Interviewer: A tryptophan sits beside a run of helical leucines on our target, the DNA repair protein RadC from Betaproteobacteria.

The target sequence is: MTQLQHWTNAQLLACLFGTRGNYRACEETLEPLFNEMDGKLQRKGQALREVLRRWLEERLRRGEVMGQPAVVKDYLRLIFKGQTHESFWVLYLDAQHQLIQAEELFRGTLTQTAVYPREVLKGALRHNAAAILLSHNHPSGMAQPSASDRQLTEVLKRAMALVDIRVLDHFLVAGPELVSFAEQGWV

The starting design, a minibinder of 94 residues, is: HSPEEIEDAENELTILELLSALDELEEAVKDMIKEADANGGSPEGRERAKHLKGVLATIIAGKAEISQMRKAGTPKKVVIDKIFELLTYIVLLL

Modelled complex:
Amino acid sequence: MTQLQHWTNAQLLACLFGTRGNYRACEETLEPLFNEMDGKLQRKGQALREVLRRWLEERLRRGEVMGQPAVVKDYLRLIFKGQTHESFWVLYLDAQHQLIQAEELFRGTLTQTAVYPREVLKGALRHNAAAILLSHNHPSGMAQPSASDRQLTEVLKRAMALVDIRVLDHFLVAGPELVSFAEQGWV
Amino acid sequence: HSPEEIEDAENELTILELLSALDELEEAVKDMIKEADANGGSPEGRERAKHLKGVLATIIAGKAEISQMRKAGTPKKVVIDKIFELLTYIVLLL
């Protein structure tokens, strides 16, 4: 599967809008896309998702993440959309709560993902984060966080506090549903 | 041309390109509905067709709203953000 994350914006736009403006450089790196009629919709959908992901990410980098709850929620929904395995993502934030980096820190199987608090701490320190947002998905669509999910969040909150890093929220994405632990009182 | 005139032209081109993406998405959803209807003998197939028809209605209503915003003189940057918001919503629904 071609990974569109390495494409320039011009390549993505050429895929999305066709060949407007003679995007021949796109052709050289995207030849399979132009040769497959049944794949046209899938490739256009993938390009659109990547353009939208970049637009949302840019808004998070420029503005306060917690002042833009719909933006961060849509960003996470888009990241996890269609994903068939569990993964655990961390959004590292600066002191102004602007996005420094979003990272898939753990990738699981169809049924579970092991999360190691030591690695979350190392990631937060590596990115010089002042705060972090936690997120994971349930590919099944089950929007119920486990007791383990909540306990992990509490452990991380206490661990990060020792080094002056705040855990602002933990999001569970389950298909169209998104559960904010903070809104439930669990952060 | 002034920087403001260049930016305005770039914003207009962006709007036209995003509206073209909405048109492509509408056509794709129509094709998906045809496919779902052709295979719609099961509860799952009928639910998918109903869902896709809802997505199509959302696209049509959103395009009408964007058209009204443009007629009302809404700043182009606000129109662009609205189109991105609509596209995001539709993609997440699909």
């Amino acid at each position: 599967m071609t990974q569109l994350q390495h494409w320039t914006n011009a390549q993505l736009l050429a895929c999305l809008f066709g060949t407007r403006g003679n995007y021949r450089a796109c052709e050289e790196t995207l030849e399979p896309l132009f040769n497959e009629m049944d794949g046209k919709l899938q490739r256009k959908g993938q390009a659109l998702r990547e353009v939208l992901r970049r637009w949302l990410e840019e808004r998070l980098r420029r503005g306060e993440v917690m002042g833009q709850p719909a933006v961060v929620k849509d960003y996470l929904r888009l990241i996890f959309k269609g994903q068939t395995h569990e993964s655990f993502w961390v959004l590292y934030l600066d002191a102004q709560h602007q996005l420094i980096q979003a990272e898939e820190l753990f990738r699981g199987t169809l049924t579970q993902t092991a999360v190691y608090p030591r690695e979350v701490l190392k990631g937060a320190l590596r990115h010089n984060a002042a705060a972090i947002l936690l997120s994971h998905n349930h590919p099944s669509g089950m929007a119920q966080p486990s007791a383990s999910d909540r306990q992990l969040t509490e452990v991380l909150k206490r661990a990060m506090a020792l080094v002056d890093i705040r855990v602002l929220d933990h999001f569970l994405v389950a298909g169209p549903e998104l559960v904010s632990f903070a809104e439930q009182g669990w952060v | 041309h002034s920087p403001e005139e260049i930016e305005d032209a770039e914003n207009e081109l962006t709007i036209l390109e995003l509206l073209s993406a909405l048109d492509e998405l509408e056509e794709a959803v129509k094709d998906m509905i045809k496919e779902a209807d052709a295979n719609g003998g099961s509860p799952e197939g009928r639910e998918r067709a109903k869902h896709l028809k809802g997505v199509l209605a959302t696209i049509i209503a959103g395009k009408a709203e964007i058209s009204q915003m443009r007629k009302a003189g809404t700043p182009k940057k606000v129109v662009i953000d609205k189109i991105f918001e609509l596209l995001t919503y539709i993609v997440l629904l699909l």

How are its variants compared?

Designer: Each trial edits the best design so far, the template, and is judged against it. Every structure and every effect on binding described here comes from computation rather than measurement.

Interviewer: Take E24T/E85D. What do those binder glutamates touch, and what happens?

Designer: E24, in helix 1, forms a salt bridge with target K44, while E85, in helix 3, grazes target W55 and R59. The pair is predicted to impair binding, and the variant has no reliable pose. Losing the charge opposite K44 is a plausible cause, but the two edits cannot be separated. The starting design remains the template.

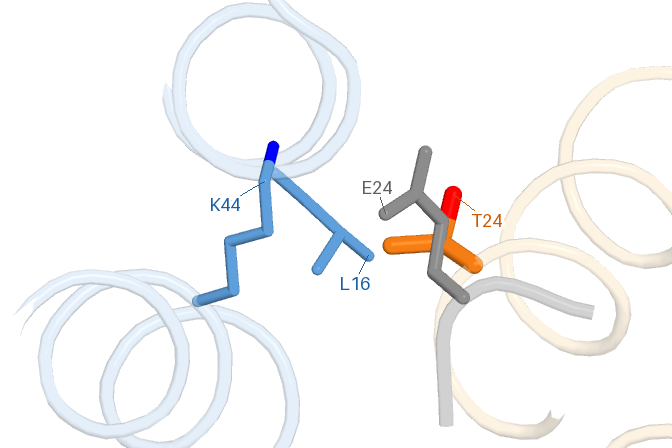
E24T is shown with target L16 and K44, with the old side chain in gray, the new one in orange and target residues in blue. Here and below, any dashes link polar atoms that lie close in one sampled model; a bond that most other predictions lack is treated as absent in the text.

Interviewer: What about E17A, in helix 1?

Designer: E17 lies against target F17 and makes a salt bridge with target R20. Predicted affinity is higher with alanine, so E17A joins the template. The alanine holds no steady contact in this model, and binder A21 stops touching target F17. Those losses don't explain the gain, though a charged group may have been costly beside an aromatic ring.

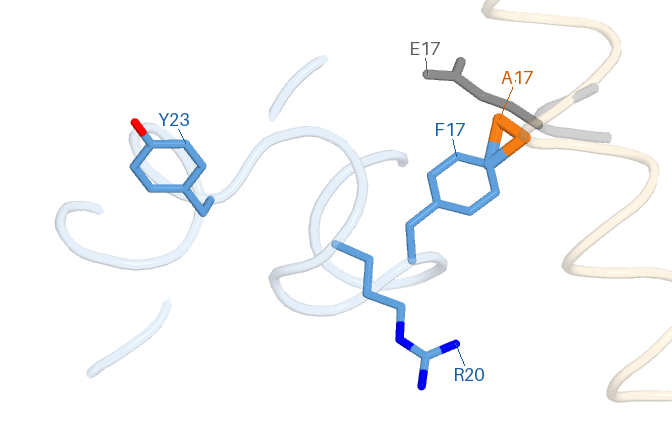
E17A is shown with target F17, R20 and Y23.

Interviewer: How does F84I fare in helix 3?

Designer: The phenylalanine rests on target V51, L52 and W55. This variant is less likely to bind, by the model. Isoleucine keeps L52 and W55 but misses V51, and the pose shifts, bringing binder I80 onto target W55 and binder D81 onto target R59. A side chain that branches next to the backbone may fit this spot poorly.

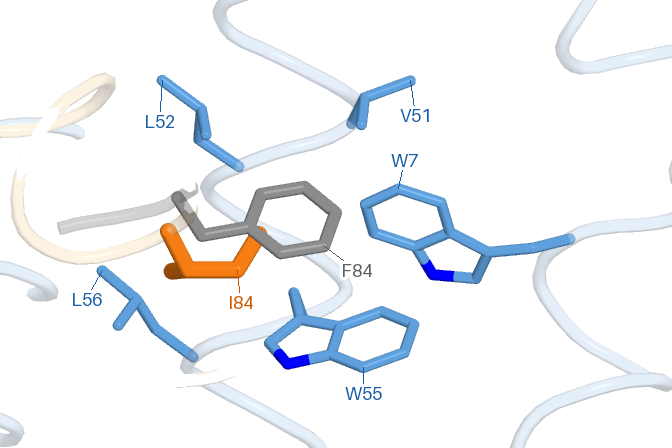
F84I is shown with target W7, V51, L52, W55 and L56.

Interviewer: And the combination E24D/T88L?

Designer: Binder E24 pairs with target K44, and T88, in helix 3, touches target D74. Predicted affinity is about the same, so neither edit is kept. Aspartate preserves the salt bridge, and leucine reaches target L56 as well as D74. However, the binder moves, and its F84 and L87 both lose target L52. The gains and losses may cancel.

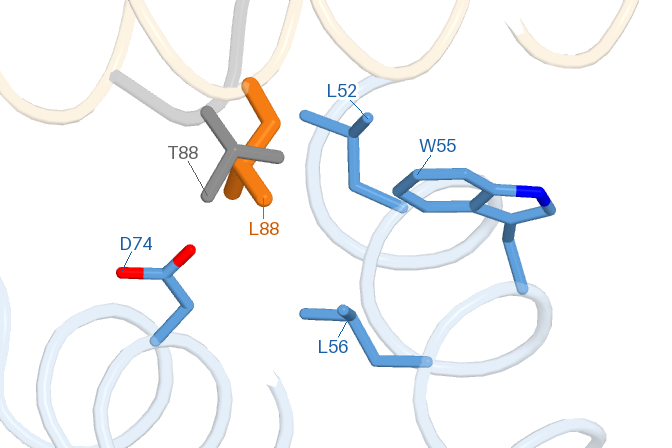
T88L is shown with target L52, W55, L56 and D74.

Interviewer: What does L87V do?

Designer: L87, in helix 3, nestles against target L48 and L52. Valine is predicted to impair binding. It touches the same leucines in a shifted pose, and binder V91 gains target K81, so the contacts alone give no clear reason. Perhaps the shorter side chain fills the space less snugly, or valine suits the helix less well.

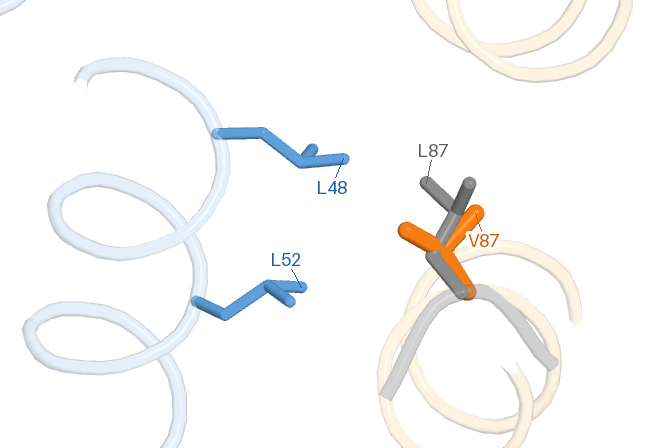
L87V is shown with target L48 and L52.

Interviewer: In helix 2, what comes of G45A?

Designer: G45 has no consistent contact with the target. The edit leaves predicted binding essentially unchanged, and the template keeps glycine. The pose moves, but alanine finds no partner either. Alanine generally favors a helix more than glycine does, yet no benefit shows here.

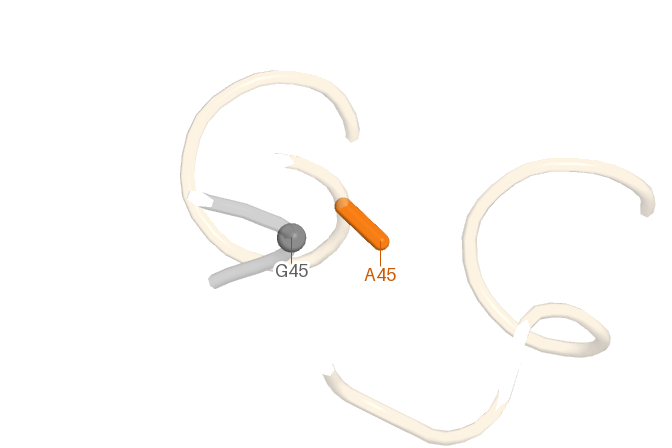
G45A is shown, with no target residue near enough to draw.

Interviewer: What happens with V91D?

Designer: V91, near the end of helix 3, sits against target L48 and L52. With aspartate, predicted affinity is far lower. The model cannot place this variant with confidence, so there are no new contacts to read. The likely problem is that a carboxylate would have to shed water to lie against leucines, which offer it no polar partner.

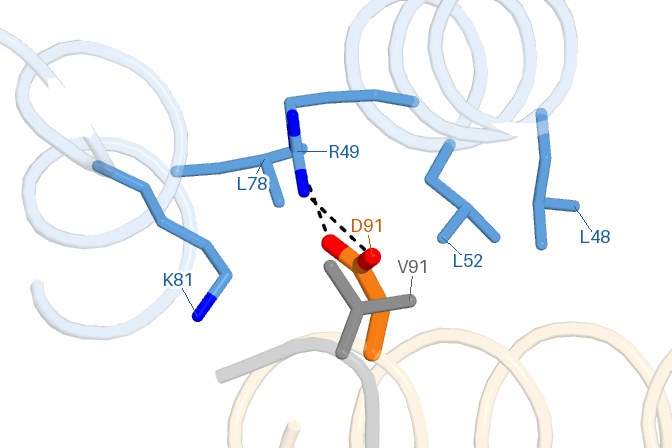
V91D is shown with target L48, R49, L52, L78 and K81.

Interviewer: How about E24D/F84L?

Designer: In the template, E24 bridges to target K44, and F84 covers target V51, L52 and W55. Together the edits are predicted to improve binding, and both are carried forward alongside E17A. D24 keeps the bridge, L84 touches only W55, and binder L25 now meets target L48. The smaller side chains may let helix 1 settle more comfortably. Neither edit appears alone, so the credit belongs to the pair.

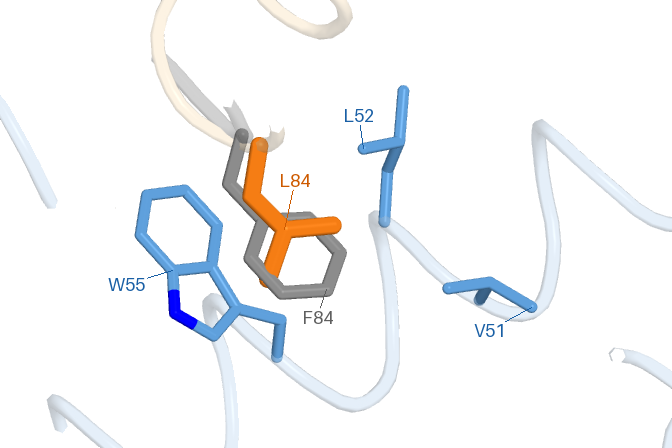
F84L is shown with target V51, L52 and W55.

Interviewer: What is the effect of L22V on that template?

Designer: L22 belongs to helix 1 and makes no lasting target contact. By the model, the valine variant is less likely to bind. V22 has no target partner either, although the pose changes and binder V91 picks up target F34. The cause may be indirect, such as altered packing among the binder's own helices.

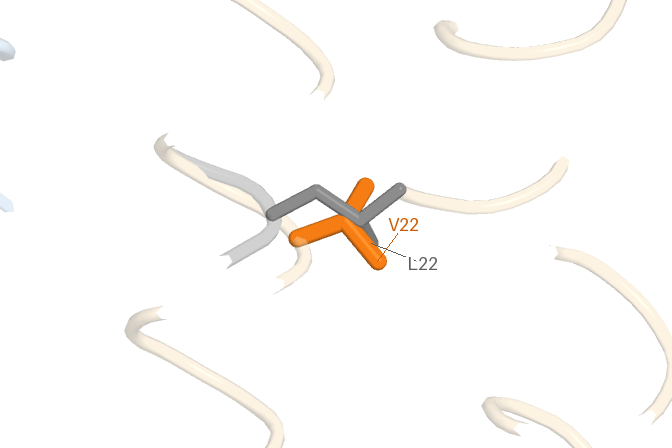
L22V is shown, with no target residue within drawing range.

Interviewer: What about V91Y?

Designer: Here V91 touches target L48, L52 and K81, with a backbone hydrogen bond to K81. Predicted affinity hardly changes, and valine stays. Tyrosine still touches those residues and adds target F34, R49 and L78, but the hydrogen bond goes. As the pose shifts, binder L25, A28 and L87 lose target L48, L41 and L52, respectively. The site seems to accept a large ring at the expense of packing elsewhere.

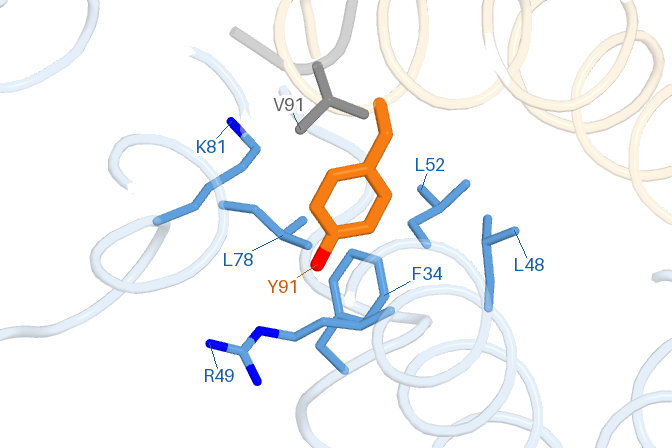
V91Y is shown with target F34, L48, R49, L52, L78 and K81.

Interviewer: And L92E, one position along?

Designer: L92 lies against target D74, R77 and L78, and has a backbone hydrogen bond to target K81. The edit is predicted to impair binding severely, and no dependable pose emerges. The nearby arginine and lysine might seem to invite glutamate, but leucine probably suits L78 and the nonpolar stem of R77. An acid could also be repelled by D74.

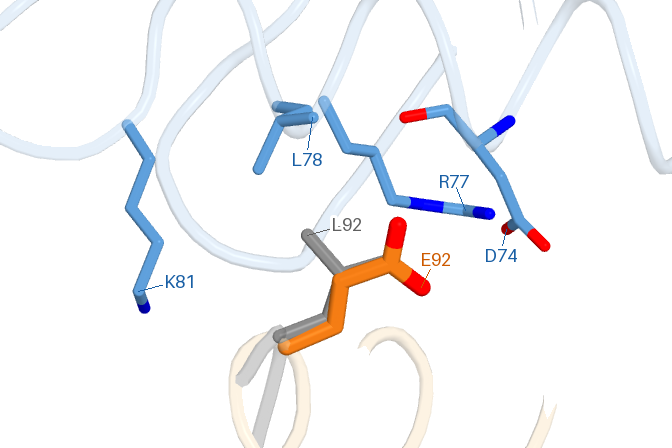
L92E, laid onto the template's pose, is shown with target D74, R77, L78 and K81.

Interviewer: How does D81P turn out?

Designer: D81, in helix 3, forms a hydrogen bond with target W55. Predicted affinity is lower with proline, which only brushes the tryptophan. Its side chain cannot make that bond, and proline also tends to distort a helix, so either effect could contribute.

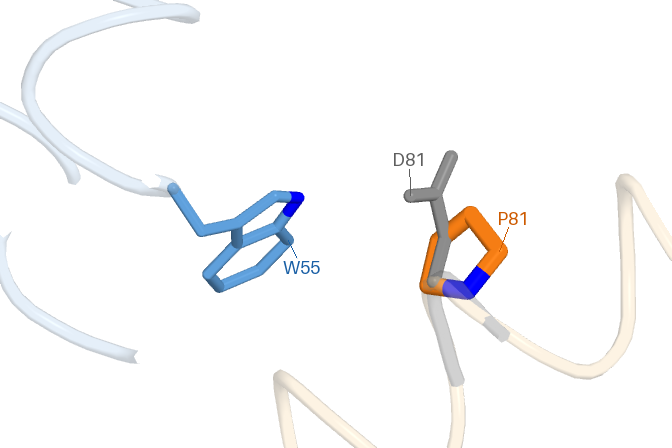
D81P is shown with target W55.

Interviewer: What follows from E85R?

Designer: E85 leans on target W55 in this template. The arginine variant is less likely to bind, according to the model. R85 still touches W55, but binder D81 loses its hydrogen bond to that ring, and binder S20 loses target F17. Arginine may disturb the arrangement around the tryptophan, and its charge may be unwelcome near target R59.

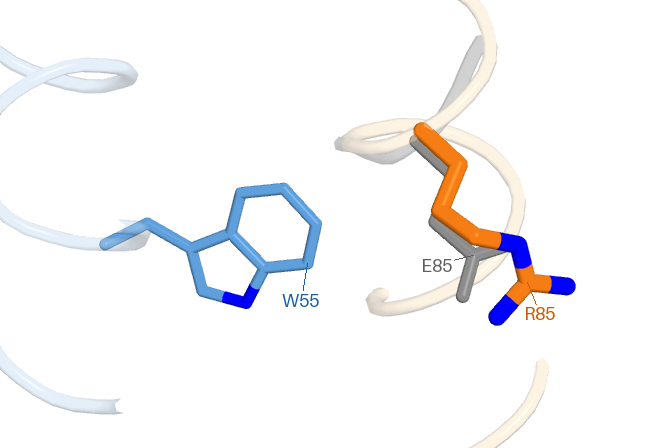
E85R is shown with target W55.

Interviewer: What does the model make of L92Y?

Designer: The leucine, again, contacts target D74, R77 and L78, with its backbone bonded to target K81. Tyrosine makes the design far less likely to bind, by the model, and leaves its placement uncertain. Since glutamate also fares badly, this spot appears to need a nonpolar side chain of moderate size. The ring may simply be too bulky.

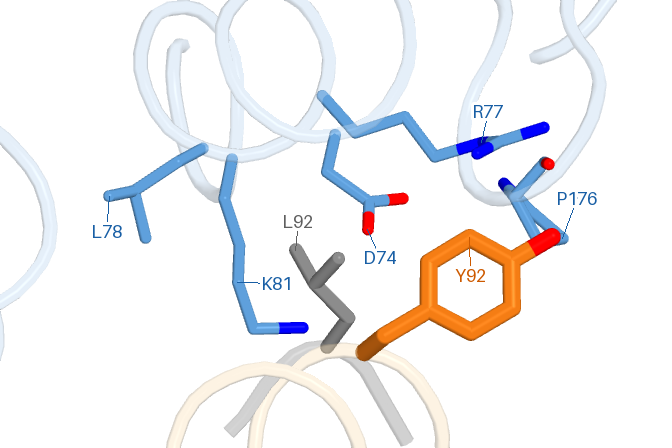
L92Y, laid onto the template's pose, is shown with target D74, R77, L78, K81 and P176.

Interviewer: And its neighbor, with L93S?

Designer: L93, at the end of helix 3, has no regular partner on the target. Serine is predicted to improve binding, so L93S enters the template. It makes no steady contact itself, but the pose adjusts: binder L92 gains a backbone hydrogen bond to target R77, while binder A28 loses target L41. A small polar residue may let the helix end sit more favorably.

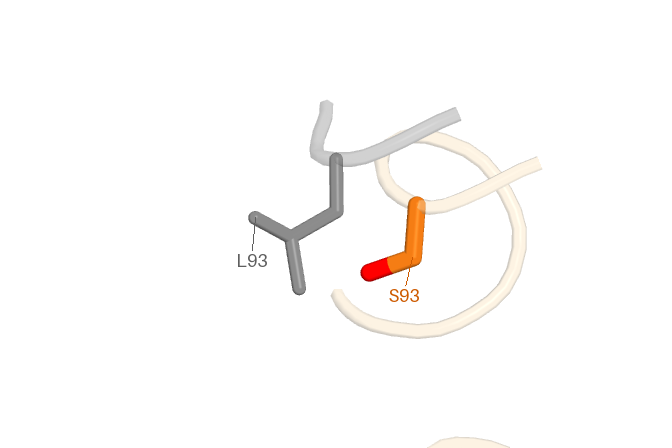
L93S is shown, with no target residue close enough to include.

Interviewer: What happens with R48K in the binder?

Designer: R48 reaches from helix 2 to form a hydrogen bond with the backbone of target E28. The lysine variant is about as likely to bind, by the model, and arginine is retained. Lysine holds no steady target contact, which suggests that this hydrogen bond contributes little overall.

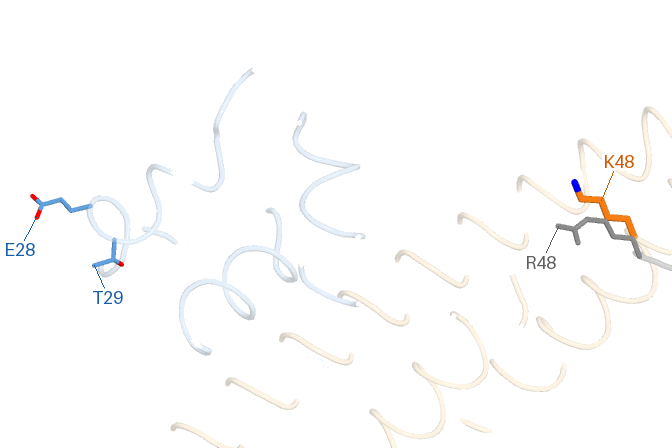
R48K is shown with target E28 and T29.

Interviewer: How does I90V compare?

Designer: I90 is in helix 3, without a persistent target contact. Predicted affinity stays roughly level, so the template is unchanged. The pose shifts, and valine likewise has no steady partner. Removing one carbon here appears to be tolerated.

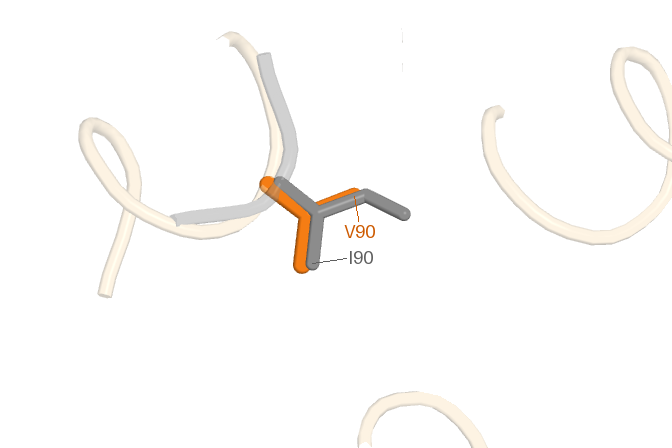
I90V is shown, with no target residue near enough to appear.

Interviewer: Which design stands highest overall?

Designer: The one carrying E17A/E24D/F84L/L93S. Its predicted affinity is far higher than the starting design's, and its interface is modelled with confidence.

Its sequence is: HSPEEIEDAENELTILALLSALDDLEEAVKDMIKEADANGGSPEGRERAKHLKGVLATIIAGKAEISQMRKAGTPKKVVIDKILELLTYIVLSL

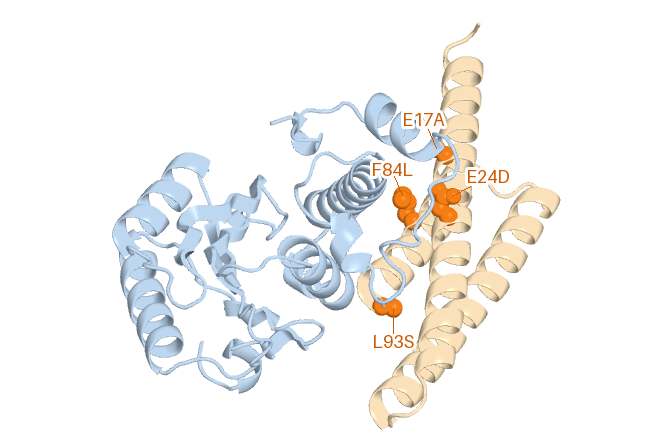
The whole final complex is shown with the target in pale blue, the binder in pale orange and the side chains that differ from the start as orange spheres.

Interviewer: So what does this target want from a binder?

Designer: The predictions favor a nonpolar face on helix 3. Binder L87 meets target L48, binder V91 meets target F34, L48 and L52, and binder L92 lies against target D74, R77 and L78. Leucine is preferred to valine at 87, and strongly preferred to glutamate or tyrosine at 92. Position 91 takes valine or tyrosine, but aspartate is heavily penalized. Around target W55, the favored binder residues are an aspartate at 81 for the hydrogen bond, glutamate at 85, and leucine at 84, the last supported only together with E24D.

On helix 1, the predictions favor a small alanine at 17, which in the final design touches target L13 and F17, and an acid at 24, where aspartate bridges to target R20 and K44. Away from direct contact, they prefer leucine to valine at binder position 22 and serine to leucine at 93. They argue against proline at 81, isoleucine at 84, arginine at 85 and, most strongly, an acid at 91 or 92 or a tyrosine at 92.